# Minibinder design against a DjlA N-terminal domain-containing protein

The target was a co-chaperone DjlA N-terminal domain-containing protein from Alphaproteobacteria.

Target sequence: MFNLFTKKKQTPSEQKINDDVLAVIYLMIEAANIDEVFEEREKKIIATIIKNQFQIESDSVVEETIEKVNENLRDNADLITHTKKVKDSWSLEKRKEVIEMLWKVCLIDNNVDPYEDMLIRKIAGLLYVEAKDSNDAKKKALSSLEK

Starting binder sequence: SEEEYDEARERLVRHLERLDDWFYANRDNIDEEVIEEVIRRLVKLVKEFPDQFTPETLRRIVRRLLRHNGYSKADQEYVFRRVLDEFEELQQ

All structures and effects on binding described here were computed, and none was measured in the laboratory.

Trial 1. The starting design received two edits, E to N at position 17 and R to E at position 64, and predicted affinity fell. In helix 3, R64 had hydrogen-bonded to the backbone of target E30 and packed against target N33 and Y115. E64 kept only the Y115 contact and placed a negative charge near target D35, a plausible source of repulsion. In helix 1, N17 hydrogen-bonded to target K122, which E17 had rested against. Binder E10 also lost its salt bridge to target R121. The loss could not be assigned to either edit alone, and the starting design remained the parent.

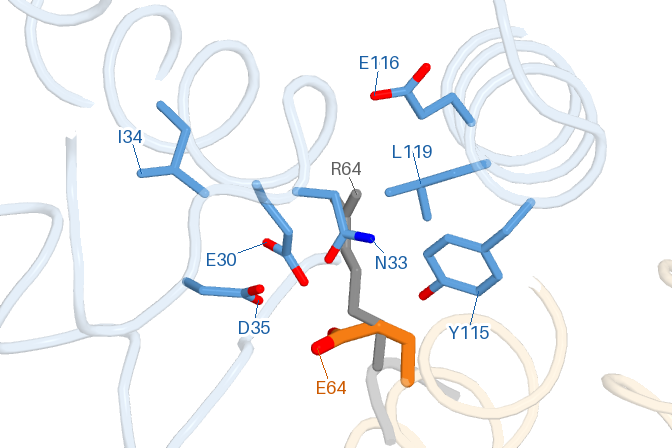
R to E at position 64, near target E30, N33, D35 and Y115, with the old side chain in gray, the new one in orange and target residues in blue. Dashes in these pictures mark polar contacts in a single prediction; the text counts only contacts that most of the models share.

Trial 2. With L to M at position 16 and Y to L at position 24, predicted affinity held steady. L16 in helix 1 had packed against target P114 and M118, and the longer, flexible M16 reached target Y115 as well. Y24 had only grazed target I80, while L24 made no lasting contact. Either hydrophobic residue appeared to suit position 16, and the parent was kept.

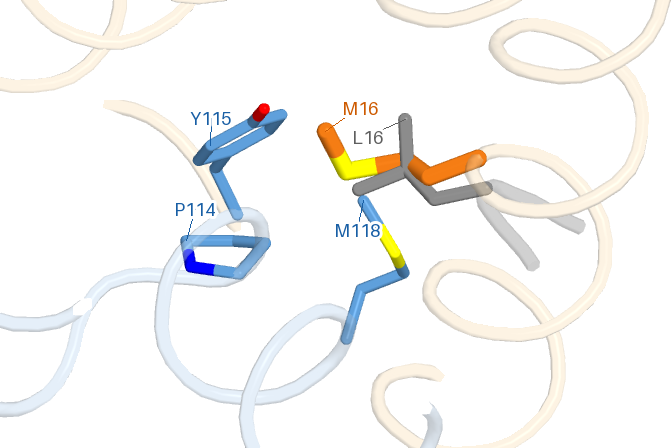
L to M at position 16, with target P114, Y115 and M118.

Trial 3. Predicted affinity rose after two edits in helix 3, T to K at position 57 and R to N at position 60. R60 gave up a salt bridge to target D113, and the shorter, neutral N60 lay against target I34. Neither T57 nor K57 touched the target consistently, and binder H68 stopped packing against target E30 and Y115. These contacts did not explain the gain. Both edits were carried forward.

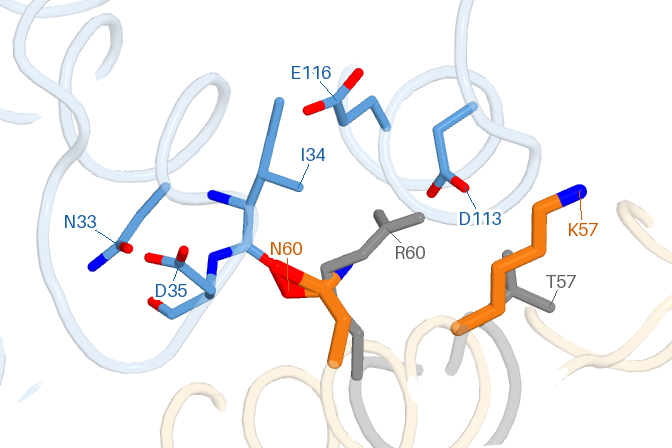
R to N at position 60 and T to K at position 57, with target N33, I34, D35, D113 and E116.

Trial 4. Combining R to P at position 9 with D to N at position 20 made predicted affinity fall. R9 had hydrogen-bonded to the backbone of target V112 and paired with target D117, whereas P9 only brushed target P114. Proline also lacks the backbone NH used in helical hydrogen bonding, so it may have disturbed helix 1. N20 still packed against target M118, but without a charge it lost the salt bridge to target K122, and neighboring binder D21 lost its bridge too. Either edit could have been responsible, and neither was kept.

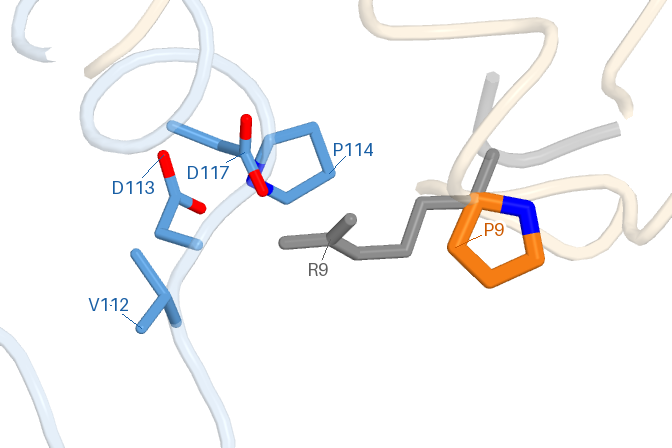
R to P at position 9, with target V112, D113, P114 and D117.

Trial 5. The edit Y to W at position 24 left predicted affinity about where it was. Both aromatic side chains packed against target I80 from helix 1, and the larger ring found no new partner. The parent kept Y24.

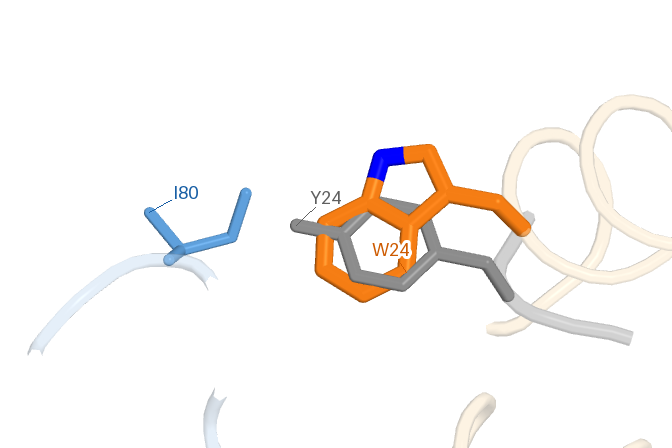
Y to W at position 24, beside target I80.

Trial 6. Q to F at position 52 brought a rise in predicted affinity. Neither residue at this loop position made steady contact with the target, although binder R67 gained a salt bridge to target E30. The effect may have been indirect, perhaps through the ring steadying the binder's own fold, but the contacts did not establish a cause. F52 became part of the parent.

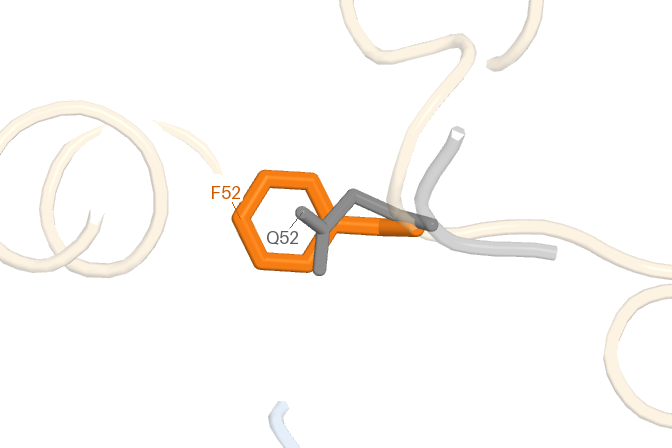
Q to F at position 52, with no target residue close enough to draw.

Trial 7. After K to R at position 44, predicted affinity was essentially unchanged. The edit preserved a positive charge in helix 2, at a site where neither side chain engaged the target. It was not adopted.

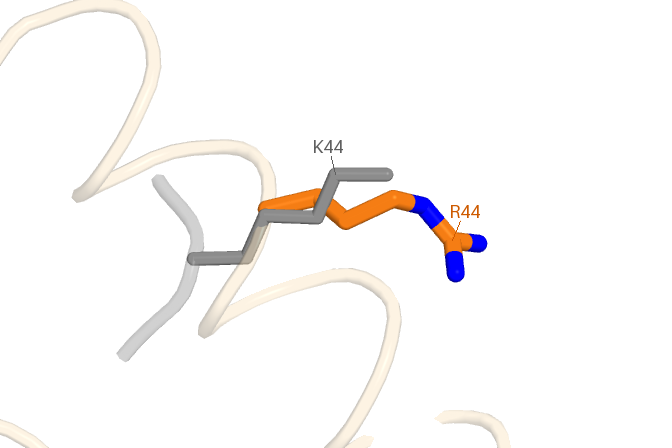
K to R at position 44, with no target residue near enough to show.

Trial 8. The next edit was L to E at position 65, and predicted affinity rose. L65 in helix 3 had simply packed against target Y115. E65 preserved that packing and added a hydrogen bond to the same residue. Glutamate probably suited the site because its methylene groups can lie against a tyrosine ring while its carboxylate accepts a hydrogen bond. Elsewhere, binder F52 came against target P114 and binder K57 paired with target D113, giving two earlier edits direct contacts. Binder D20 gained packing against target K122, while binder D21 lost its salt bridge there. This design became the parent.

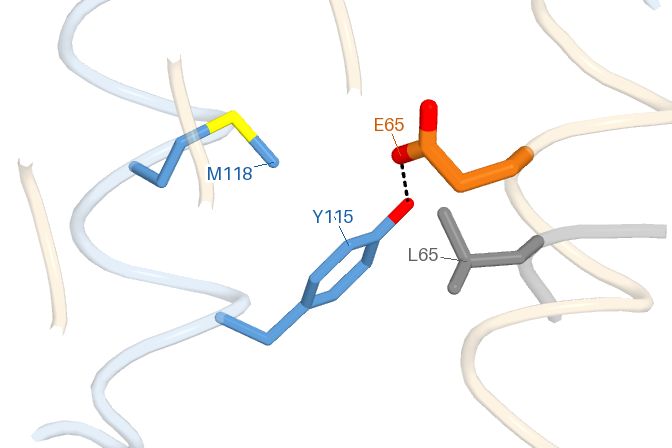
L to E at position 65, with target Y115 and M118.

Trial 9. Predicted affinity fell sharply with E to Y at position 10 and E to M at position 65. E10 in helix 1 had formed a salt bridge with target R121, but Y10 found no stable partner. M65 packed against target Y115 without the hydrogen bond that E65 had made. Binder V13 and F52 also came away from target R121 and P114, respectively. Each edit removed a carboxylate and its polar interaction, so both may have contributed. The parent was retained.

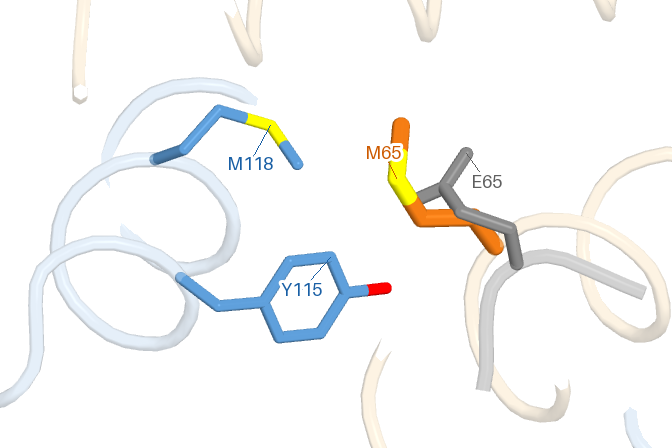
E to M at position 65, with target Y115 and M118.

Trial 10. R to F at position 9 made little difference to predicted affinity. R9 had hydrogen-bonded to the backbone of target V112 and formed a salt bridge with target D117, but it also sat near the like charge of target R121. F9 instead lay across target V112, D113, P114 and D117. Broader packing and relief from repulsion may have offset the lost polar bonds. This suggested that the fall in trial 4 came from proline itself or from the edit at position 20, more than from losing arginine's bonds. R9 stayed.

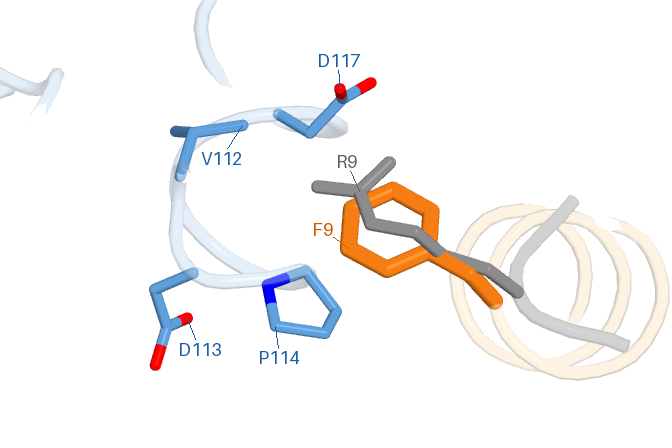
R to F at position 9, with target V112, D113, P114 and D117.

Trial 11. A steep fall in predicted affinity followed E to K at position 65. Where E65 had both packed against and hydrogen-bonded to target Y115, K65 hardly reached it. Other helix 3 hydrogen bonds disappeared as well: binder N60 to target N33, binder N69 to target K122, and the backbone link from binder H68 to target L79. Lysine cannot accept a hydrogen bond as a carboxylate does, and the wider losses suggested that E65 helped seat the helix. The edit was dropped.

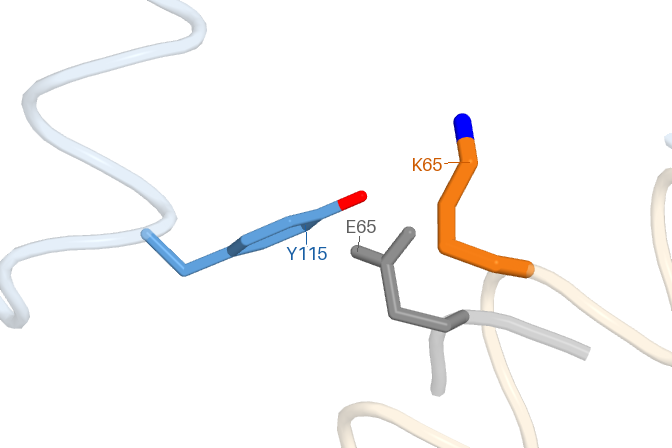
E to K at position 65, beside target Y115, with the old binder laid onto the new pose.

Trial 12. When D to E at position 20 was paired with I to V at position 61, predicted affinity fell a long way. E20 still packed against target M118 and K122 and kept the salt bridge to the latter. In helix 3, V61 touched target Y115 as I61 had. The losses lay elsewhere, as binder F52 left target P114, and binder N60 and H68 lost hydrogen bonds to target N33 and L79. Lengthening one side chain and shortening the other may have shifted the fit, though their own contacts did not account for the result. The parent stood.

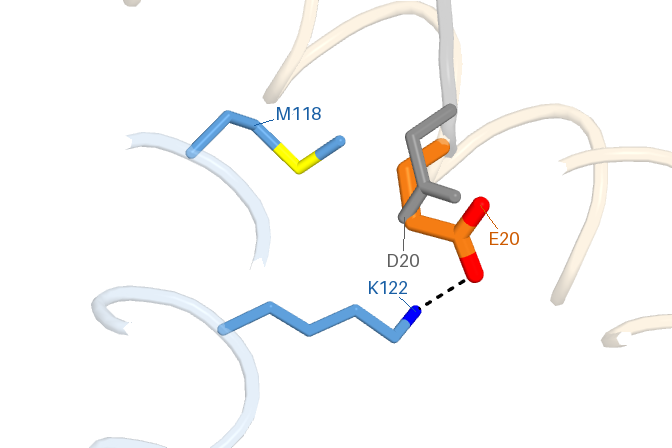
D to E at position 20, with target M118 and K122.

Trial 13. N to D at position 60 and R to E at position 64 together produced a large fall in predicted affinity. N60 had hydrogen-bonded to target N33, while D60 lay against target I34 and D35. R64 had hydrogen-bonded to target N33 and the backbone of target E30 and A31, and had paired with target E116. E64 merely packed against target I34 and Y115. Binder R67 also lost its salt bridge to target D35. New carboxylates facing this acidic surface were probably unfavorable, in line with trial 1. Both edits were discarded.

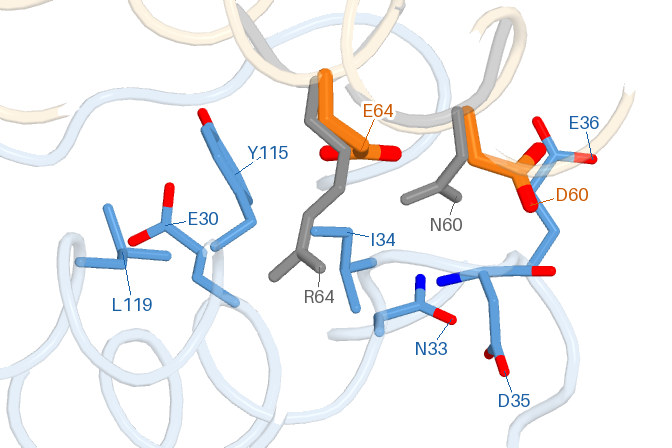
R to E at position 64 and N to D at position 60, with target E30, N33, I34, D35, E36 and Y115.

Trial 14. Predicted affinity barely moved with R to A at position 64. Alanine gave up all of arginine's hydrogen bonds and its salt bridge, leaving only packing against target I34 and Y115. Binder N60 lost its bond to target N33, and binder R67 switched from target D35 to E36. R64 thus appeared dispensable despite its extensive contacts. The falls in trials 1 and 13 more likely reflected the added negative charge or the accompanying edits. The parent kept R64.

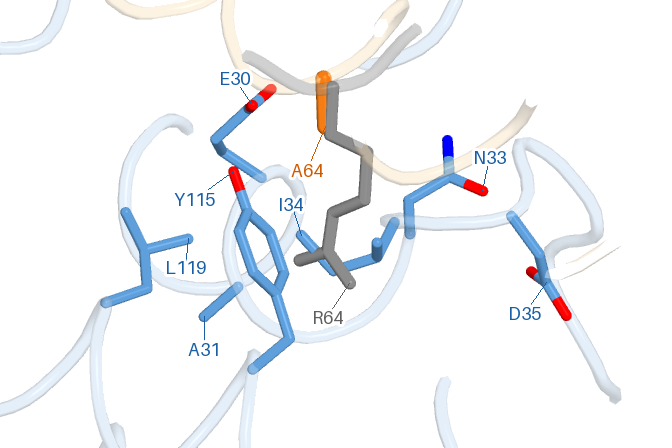
R to A at position 64, with target E30, A31, N33, I34, D35 and Y115.

Trial 15. F to R at position 80 had no appreciable effect on predicted affinity. Neither side chain reached the target consistently from this site in helix 4. Binder R63 gained a salt bridge to target D35 without evident benefit, and the edit was not carried forward.

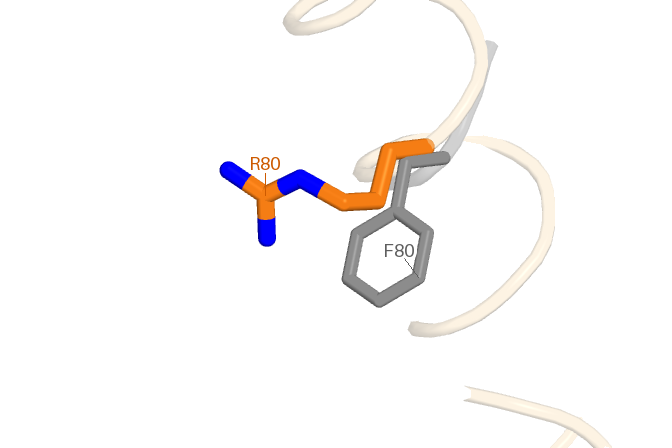
F to R at position 80, with no target residue within drawing range.

Trial 16. With E to D at position 10, predicted affinity fell. The charge was the same, but D10 made no steady contact where E10 had paired with target R121. Binder V13 also stopped packing against that arginine. Aspartate, shorter by a methylene group, probably could not span the gap. The parent kept E10.

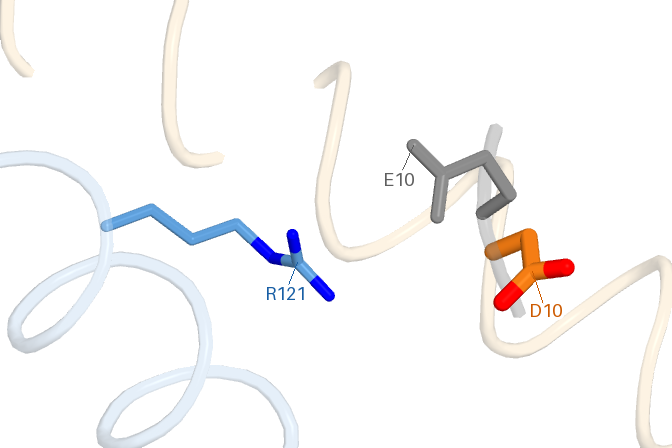
E to D at position 10, with target R121.

Trial 17. The edits F to R at position 52 and I to F at position 61 led to a fall in predicted affinity. F52 had packed against target P114, which R52 scarcely touched. The bulkier F61 still met target Y115, but binder K57 lost its salt bridge to target D113, and binder N60 and R64 rearranged their contacts around target N33. Loss of ring packing against the proline and crowding at position 61 were both plausible causes. Neither edit was kept.

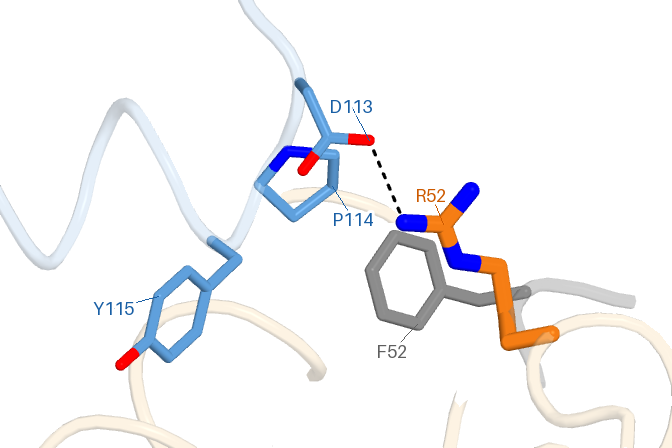
F to R at position 52, with target D113, P114 and Y115.

The best design overall came from trial 8. It carried Q to F at position 52, T to K at position 57, R to N at position 60 and L to E at position 65. Its predicted affinity was far above that of the starting design, and its interface was modelled with confidence.

Final binder sequence: SEEEYDEARERLVRHLERLDDWFYANRDNIDEEVIEEVIRRLVKLVKEFPDFFTPEKLRNIVRRELRHNGYSKADQEYVFRRVLDEFEELQQ

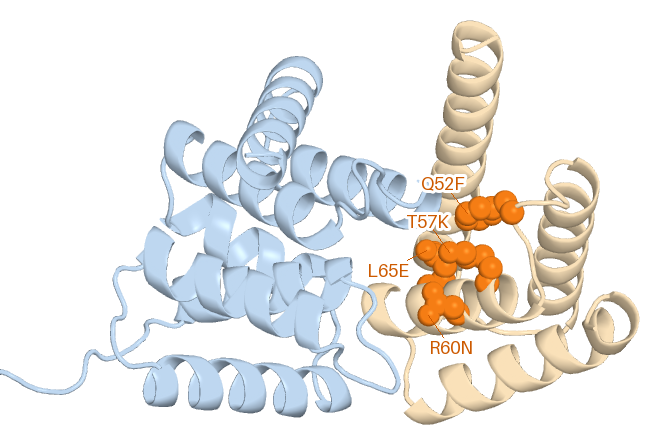
The final complex, with the target in pale blue, the binder in pale orange and side chains that differ from the start as orange spheres.

For this target, the predictions favored a binder whose helices 1 and 3 enclosed target P114, Y115 and M118 with hydrophobic side chains: binder L12, V13, L16 and I61, joined by F52 from a loop. The best-supported polar residues were binder E65, for packing and hydrogen bonding to target Y115, and binder E10, long enough to reach target R121. Binder D20 paired with target K122, and binder K57 and N60 met target D113 and N33, but these positions were only edited in combination. Position 9 accepted R or F, and position 64 accepted R or A. The edits at positions 24, 44 and 80 made little difference.

The predictions disfavored lysine at position 65 and aspartate at position 10. On the weaker evidence of paired edits, they also argued against acidic residues at positions 60 and 64, proline at position 9, and replacing D20, F52 or I61.